# Shaping a minibinder against the methyltransferase RsmG

The target is the 16S rRNA methyltransferase RsmG from Mycoplasmopsis cynos: MTRPRNKLVIYEPIQKRVNFLNLVVHELNLNDYVEVIRTRAEEVKEKNLFDIVTARAVASIKELLMSSFHLVKLNGSMLLLKSTKFQEELNQAREILKLLKTEIKIIDMQNDFKHRNNKIIKIKKLRSTPLQFPFSWKEIKLINRKEQNVKN

The starting design is an 89-residue minibinder: MDAESIIAAFAEALEDDDDDDDDGDGPVIAVNDDMEDELIELFNGDISESKGDPVLVAIFGLAFMYQNGENEDEFEEALERLAKLVRRQ

In silico complex, binder last:
Amino acid sequence: MTRPRNKLVIYEPIQKRVNFLNLVVHELNLNDYVEVIRTRAEEVKEKNLFDIVTARAVASIKELLMSSFHLVKLNGSMLLLKSTKFQEELNQAREILKLLKTEIKIIDMQNDFKHRNNKIIKIKKLRSTPLQFPFSWKEIKLINRKEQNVKN
Amino acid sequence: MDAESIIAAFAEALEDDDDDDDDGDGPVIAVNDDMEDELIELFNGDISESKGDPVLVAIFGLAFMYQNGENEDEFEEALERLAKLVRRQ
Repeated sequence: MTRPRNKLVIYEPIQKRVNFLNLVVHELNLNDYVEVIRTRAEEVKEKNLFDIVTARAVASIKELLMSSFHLVKLNGSMLLLKSTKFQEELNQAREILKLLKTEIKIIDMQNDFKHRNNKIIKIKKLRSTPLQFPFSWKEIKLINRKEQNVKN
Repeated sequence: MDAESIIAAFAEALEDDDDDDDDGDGPVIAVNDDMEDELIELFNGDISESKGDPVLVAIFGLAFMYQNGENEDEFEEALERLAKLVRRQ
């Protein structure tokens, strides 16, 4: 049974980072609200669990869809903070997006003094994620290499 | 434990072990609540501008630090703000 009882779940694969996150959760008395689970997101077998999924800005939109979009509930959303190059990332995700049914909105940052010209990309899930999702990280790397060898 | 000790622990957690494995890039943060507006507001401002429950501010602050605070200075600033908010409850 994988019903998260907490409002926020963090999937973090690196033990040192898990230890730090648990320290912060404990020091801030957040144990009833935050759960840290040592795993890669693409290794979580359960699907359609969360209202909102977000991740670090460094990973591409394509990679995050492939590894983590399965975690989003029907009618839930993935929220990503991205640079002004977000359109290129969306274009690179087009083949993966053809496998999904989503609604994508671009939300302008109101106060962006630290992240100049950043956008919030909202990807709403309109249909349950296909069975091939999630992709393993090795599959993602292989697909990325093949696409680099195919020139448009 | 004080904010400086937490910041030191964060710096130690970011030191790598020469890991060349294809582990992907960091955490995925998932929210089991309809808090989209609150999260967007947090992305648009600092943690202290979030409305409502200080516990919600702490939860979203932690998510923000992990999502956007890759450099040590931004993380330290966010952590200091979060610690102050938690202490004020």

The binder's single strand, residues 28 to 32, pairs with two target strands, one around Val9 and one around Ile52. Binder helices 1, 3 and 4 meet the target helix bearing Phe20, while helix 2 lies against target Leu79 and Ile120.

All structures and binding effects here are computed predictions, with nothing measured in a laboratory. Each trial edits the template, meaning the best design so far, and is compared with it. Residues are the binder's unless assigned to the target.

## Trial 1

Q: Loop residue Pro27 rests on target Glu12 and Arg56, loop residue Asp33 forms a salt bridge with target Lys7, and Gln67 in helix 3 hydrogen-bonds to target Thr54 and Ala55. What does Pro27Ser/Asp33Ser/Gln67Ile do?

A: Computed binding holds level, and the template stays. Ser27 hydrogen-bonds to target Glu12 and Arg56, Ser33 loses the salt bridge, and Ile67 trades hydrogen bonds for packing. These changes may offset one another.

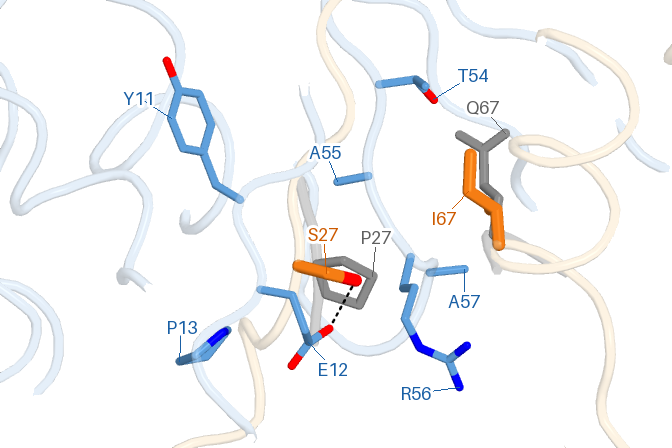
Pro27Ser/Gln67Ile near target Glu12, Thr54 and Arg56, with old side chains gray, new ones orange and target residues blue. Dashes in these pictures mark polar contacts in a single prediction; the text goes by what most predictions agree on, which may be fewer bonds.

## Trial 2

Q: Asp17 in helix 1 has no lasting partner, Phe43 in helix 2 touches target Met109 and Ile120, and Tyr66 in helix 3 lies against target Arg17, Phe20 and Leu21. How does Asp17Ser/Phe43Met/Tyr66Trp fare?

A: The modelled interface is about as good as before, so nothing is kept. Met43 retains only target Ile120, and neither Ser17 nor Trp66 finds a regular partner. The contacts do not explain why these losses cost so little.

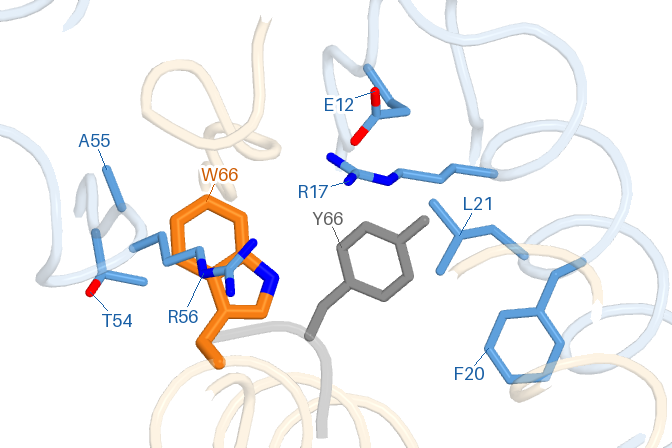
Tyr66Trp with target Arg17, Phe20 and Leu21.

## Trial 3

Q: Leu56 in helix 3 grazes target Lys7, while Glu77 in helix 4 makes no consistent contact. What follows from Leu56Phe/Glu77Phe?

A: There is no predicted gain or loss, and the template stands. Phe56 leans on target Lys7 and Phe77 on target Phe113, while Met1 loses a hydrogen bond to target Glu27. Extra aromatic contact seems insufficient here.

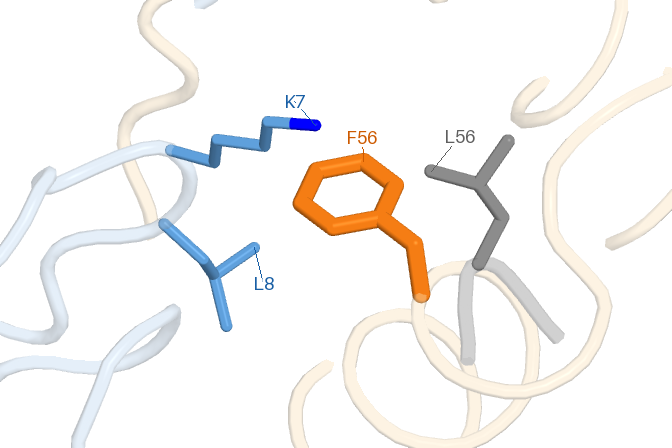
Leu56Phe beside target Lys7 and Leu8.

## Trial 4

Q: Val31 in the strand pairs with the backbone of target Asp51 and Ile52 and nestles against the latter. Ala58 in helix 3 touches target Leu30. What happens with Val31Lys/Ala58Met?

A: Computed binding goes down sharply, and the edits are discarded. The binder can no longer be placed reliably, so its new contacts are unknown. A long, charged lysine probably suits the greasy strand site poorly, although methionine's bulk could also contribute.

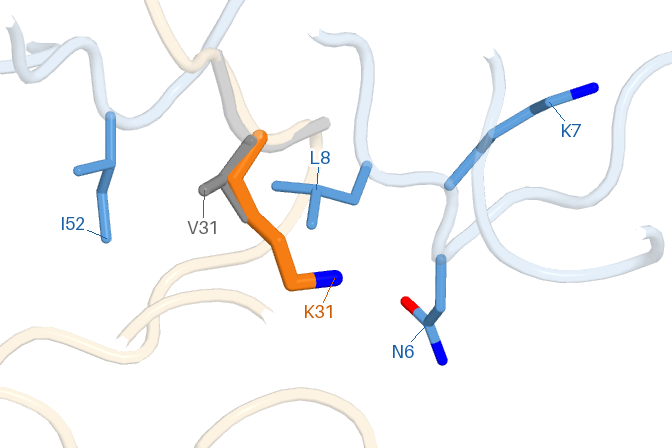
Val31Lys with target Leu8 and Ile52.

## Trial 5

Q: Leu14 in helix 1 has no settled target contact, and Gly24 in the acidic loop before the strand just brushes target Trp137. Does Leu14Asp/Gly24Lys matter?

A: Computed binding scarcely moves, leaving the template in place. Neither new residue engages the target, which may be why the charges are tolerated. Met1 again loses its hydrogen bond to target Glu27.

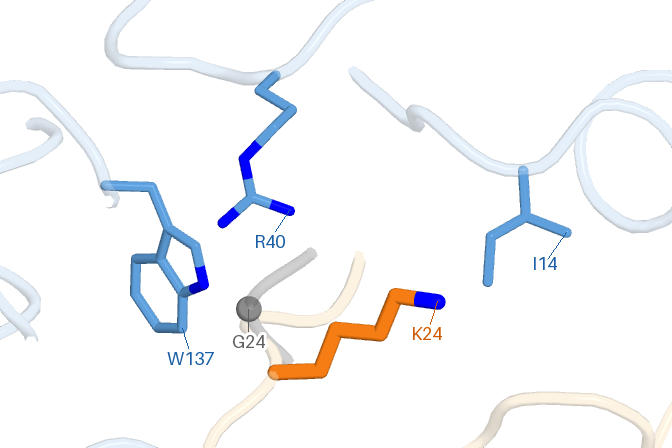
Gly24Lys near target Ile14, Arg40 and Trp137.

## Trial 6

Q: Loop residue Asp22 lightly touches target Arg40. Val28 in the strand pairs with the backbone of target Tyr11 and fits against target Ala41 and Ser68. What comes of Asp22Trp/Val28Phe?

A: The result is a predicted loss, and neither edit is retained. No dependable binding arrangement emerges. Phenylalanine may be too large for the space valine fills, but its effect cannot be separated from the tryptophan's.

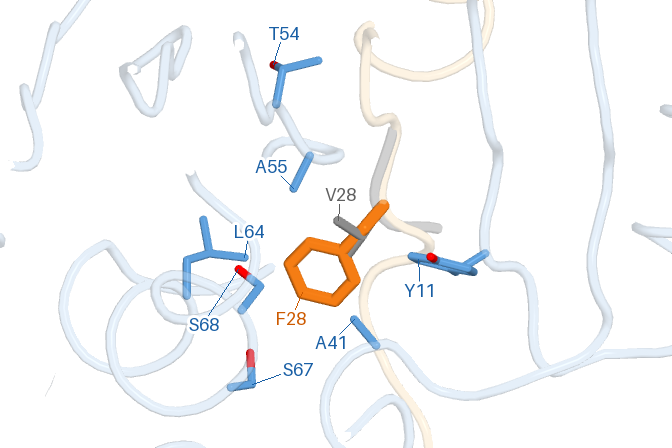
Val28Phe among target Tyr11, Ala41 and Ser68.

## Trial 7

Q: Asn32 ends the strand, touching target Phe50 and hydrogen-bonding to the backbone of target Pro4 and Lys7. In the loops, Gly24 skims target Trp137, and Glu70 skims target Arg56 and Val58. What about Gly24Glu/Asn32Arg/Glu70Gly?

A: The modelled interface neither improves nor deteriorates, so the template remains. Arg32 adds packing against target Lys7 and hydrogen-bonds to target Asn6 instead of Pro4, while Gly70 is unengaged. Glu24 sits near target Glu63, where repulsion could cancel any benefit.

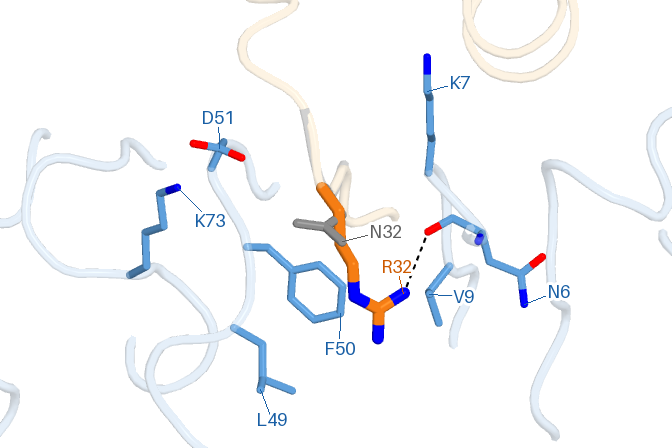
Asn32Arg with target Asn6, Lys7 and Phe50.

## Trial 8

Q: Asn32 still contacts target Pro4, Lys7 and Phe50, and Gln67 still hydrogen-bonds to target Thr54 and Ala55. Where does Asn32Lys/Gln67Ile lead?

A: Computed binding goes up, and this design becomes the template. Lys32 keeps the backbone pairing with target Lys7 and lies along target Leu49 and Phe50, while Ile67 sits against target Ala55 and Arg56. Both edits exchange hydrogen bonding for packing, and lysine's hydrocarbon stem plausibly suits its nonpolar neighbours. Neither earns sole credit: Gln67Ile also appeared in the neutral trial 1, with other companions.

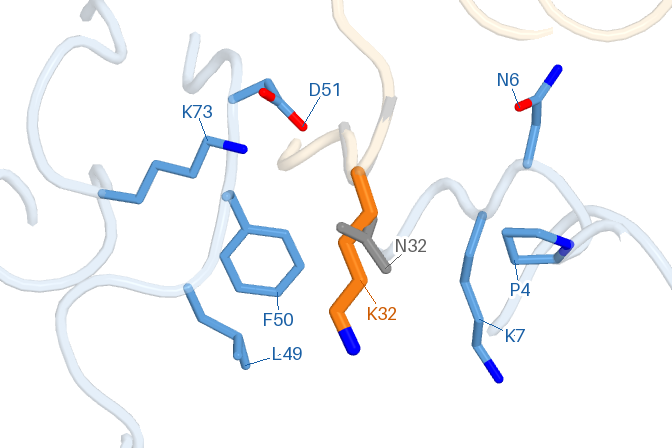
Asn32Lys beside target Lys7, Leu49 and Phe50.

## Trial 9

Q: In this template, Asp17 forms a salt bridge with target Arg17, loop residue Gly26 grazes target Tyr11, Pro13 and Arg56, and the Asp33 backbone hydrogen-bonds to target Asp51. What does Asp17Leu/Gly26Ala/Asp33Ser bring?

A: Computed binding is essentially unchanged, and the edits are set aside. Leu17 touches target Arg17 without the salt bridge, Ala26 meets target Arg56, and Ser33 preserves the backbone bond. New packing may compensate for the lost charge pair.

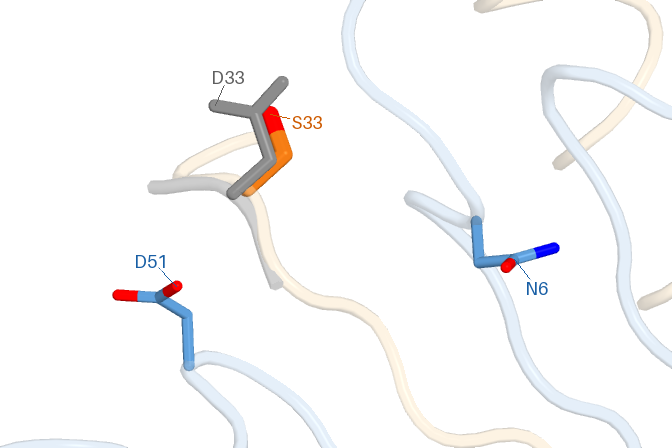
Asp33Ser with target Asn6 and Asp51.

## Trial 10

Q: Strand residues Val28 and Ala30 pair with target Tyr11 and Val9, their side chains meeting target Ala41 and Phe50 respectively. How does the design respond to Val28Phe/Ala30Tyr?

A: The modelled interface deteriorates severely, and the template is kept. The binder's position becomes too uncertain to read contacts. Alternate strand residues point the same way, so the two rings probably crowd one face and disrupt the pairing.

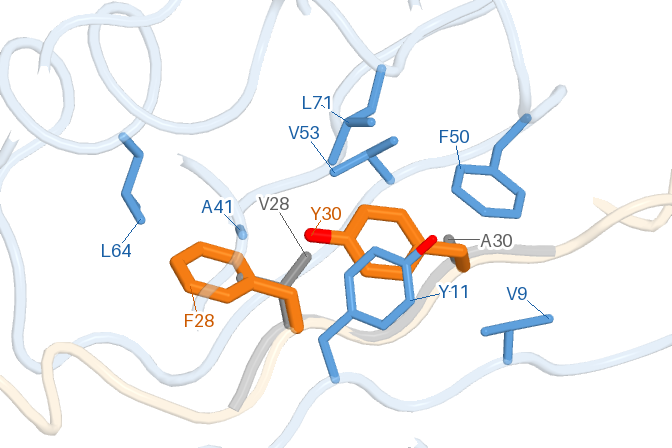
Val28Phe/Ala30Tyr among target Val9, Tyr11, Ala41 and Phe50.

## Trial 11

Q: Leu14 still lacks a regular partner, and Glu74 in helix 4 only brushes target Phe113 and Lys114. What is the effect of Leu14Met/Glu74Asp?

A: No clear predicted gain or loss results, and neither edit carries forward. Met14 reaches target Arg17, and Asp74 forms a salt bridge with target Lys114. Packing lost at Ile40, Phe43 and Phe60 may balance these additions.

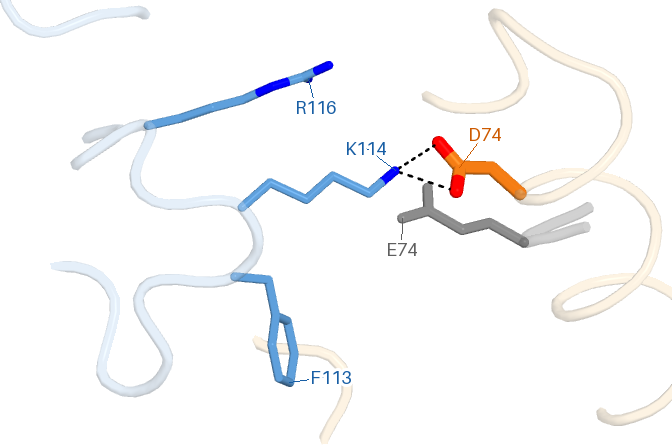
Glu74Asp near target Phe113, Lys114 and Arg116.

## Trial 12

Q: Asp33 hydrogen-bonds through its backbone to target Asp51, and Leu56 now rests on target Leu8. What should we expect from Asp33Ser/Leu56Phe?

A: A large predicted gain makes this the new template. Phe56 spreads across target Asn6, Lys7, Leu8 and Tyr33. Ser33 keeps its backbone bond, and both it and Asp53 gain hydrogen bonds to target Asn6. Each edit appeared earlier in neutral trials, so they may cooperate around that asparagine, or depend on the surrounding sequence.

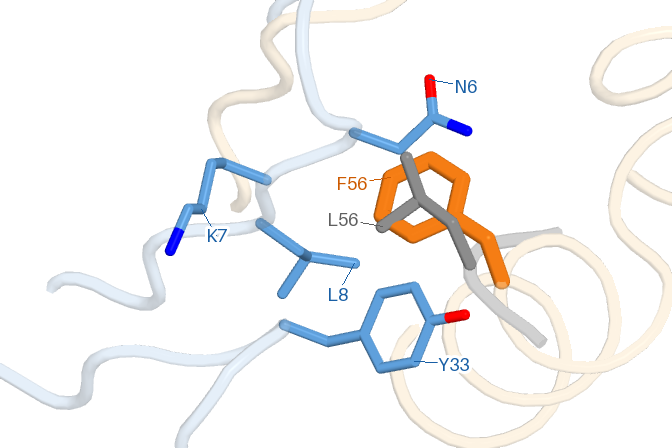
Leu56Phe with target Asn6, Lys7, Leu8 and Tyr33.

## Trial 13

Q: Ala13 in helix 1 contacts target Arg17 and Phe20, while Val28 pairs with target Tyr11 and touches target Ala41. How does Ala13Asp/Val28Asp turn out?

A: Computed binding goes down steeply, so both edits are dropped. The model offers no trustworthy placement. Both positions face nonpolar surface, where stripping water from a carboxylate is likely costly, and either edit could be responsible.

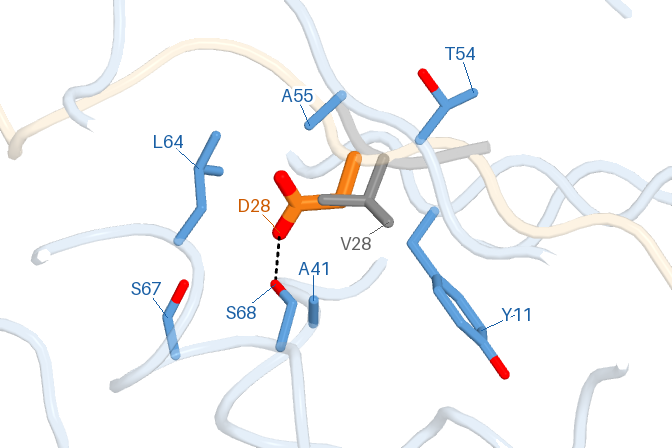
Val28Asp among target Tyr11, Ala41 and Leu64.

## Trial 14

Q: Ser5 in helix 1 has no persistent contact, and Phe43 lies against target Ile120. What does Ser5Lys/Phe43Met change?

A: The modelled interface improves, and both edits join the template. Lys5 touches target Leu23 and forms a salt bridge with target Glu27. Met43 reaches target Leu79, Leu80 and Leu81 as well as Ile120. Complementary charge and a flexible hydrophobic chain could both help, though Phe43Met was also part of the neutral trial 2.

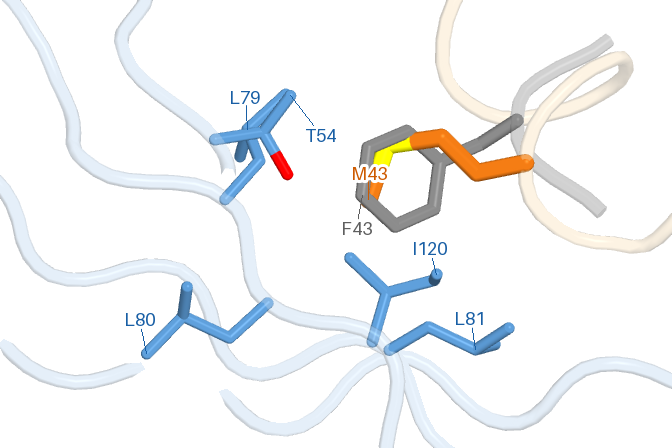
Phe43Met beside target Leu79, Leu80, Leu81 and Ile120.

## Trial 15

Q: In the acidic loop, Asp23 touches target Ile14, and Gly26 grazes target Pro13 and Arg56. Val86 in helix 4 skims target Leu28 and Leu30. What results from Asp23Pro/Gly26Thr/Val86Lys?

A: There is a predicted gain, and the template takes all three edits. Pro23 rests on target Trp137 and Thr26 on target Arg56, while Asp25 gains a salt bridge with target Arg40. Lys86 lies against target Leu30 and hydrogen-bonds to the backbone of target Asn29. Adding proline and removing glycine may stiffen the loop usefully, but the individual contributions are unresolved.

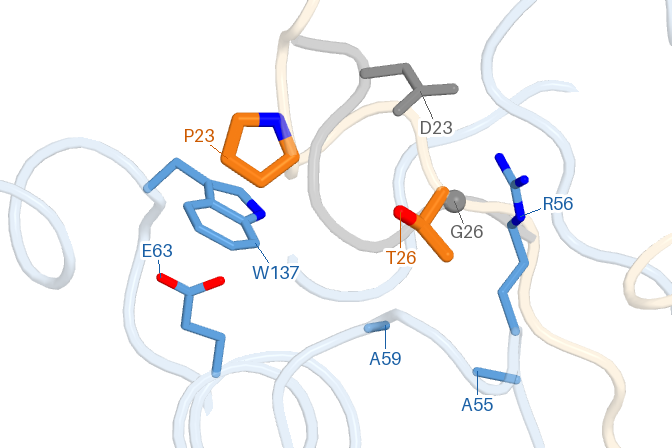
Asp23Pro/Gly26Thr near target Arg56 and Trp137, with the old binder laid onto the new pose.

## Trial 16

Q: Asp17 forms a salt bridge with target Arg17. Ile29 in the strand and Phe60 in helix 3 both press against target Leu8 and Thr54. How does Asp17Glu/Ile29Glu/Phe60Val compare?

A: The predicted loss is large, and the template is unchanged. Glu17 switches to target Arg56. Glu29 keeps the backbone pairing and adds a hydrogen bond to target Thr54, but brings charge beside target Leu8, which Val60 hardly reaches. Disruption of a shared hydrophobic cluster is a likely explanation.

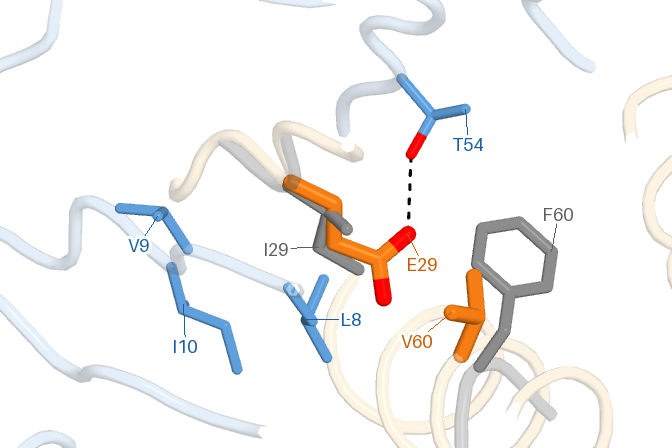
Ile29Glu/Phe60Val with target Leu8, Ile10 and Thr54.

## Trial 17

Q: Loop residue Asp25 touches target Ile14 and forms a salt bridge with target Arg40. Pro27 rests on target Glu12, to which Tyr66 hydrogen-bonds while contacting target Arg17, Phe20 and Leu21. What follows Asp25Ile/Pro27His/Tyr66Gln?

A: The modelled interface deteriorates greatly, and the edits are rejected. Ile25 moves to target Leu64, His27 adds target Pro13 and Arg56, and Gln66 keeps tyrosine's packing partners without its hydrogen bond. Losing that bond, the salt bridge and proline's rigidity may outweigh the new contacts.

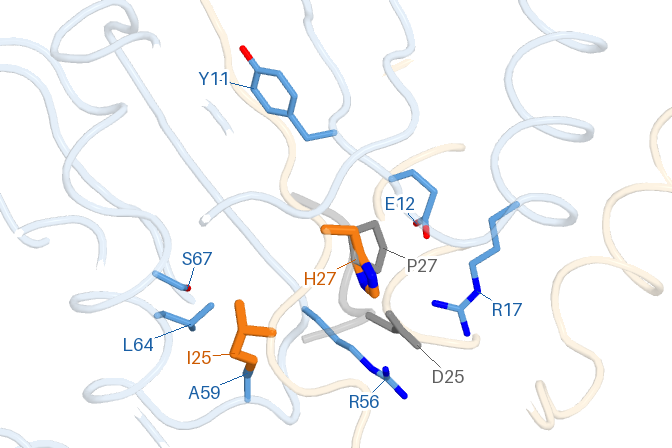
Asp25Ile/Pro27His near target Glu12, Arg56 and Leu64.

## Trial 18

Q: Ala13 sits against target Phe20, and loop residue Asp21 has no stable partner. What does Ala13Leu/Asp21Asn do?

A: Computed binding stays about level, and the template is retained. Leu13 extends to target Lys16 and Arg17, while Asn21 remains free. Neighbouring Glu12 and Leu14 lose contacts with those same target residues, suggesting an even exchange.

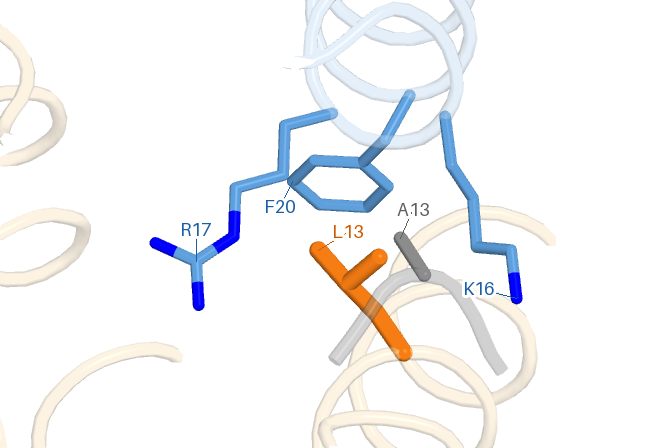
Ala13Leu beside target Lys16, Arg17 and Phe20.

## The final design and what the target wants

The best design comes from trial 15 and carries Ser5Lys/Asp23Pro/Gly26Thr/Asn32Lys/Asp33Ser/Phe43Met/Leu56Phe/Gln67Ile/Val86Lys, with a large predicted gain over the start.

Its sequence is: MDAEKIIAAFAEALEDDDDDDDPGDTPVIAVKSDMEDELIELMNGDISESKGDPVFVAIFGLAFMYINGENEDEFEEALERLAKLKRRQ

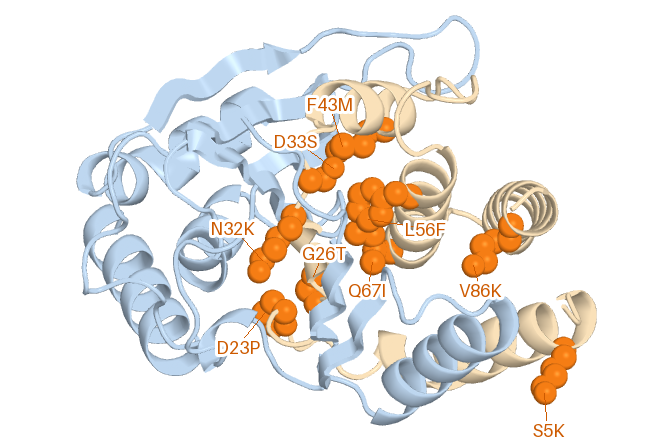
The whole final complex, with the target pale blue, the binder pale orange and side chains that differ from the start as orange spheres.

The predictions favor a paired strand with compact, nonpolar side chains: Val28, Ile29, Ala30 and Val31. Around it, they favor aromatic Phe56 and Phe60 against target Leu8, Tyr66 between target Glu12 and Phe20, and a hydrophobic face of helix 1 over that same phenylalanine.

The predicted gains come from combinations. These supply nonpolar packing at 43 and 67, a small hydrogen-bonding residue at 33 together with the ring at 56, and lysines at 5, 32 and 86 that offer charge or a long stem. In the loop, they place proline at 23 and threonine at 26, with Asp25 facing target Arg40.

Above all, the predictions argue against rings or charges at positions 28 to 31. Every trial introducing one lowers computed binding, although each also carries other edits. Added contacts at the margins often change little, so the predictions favor preserving the strand while refining its surroundings.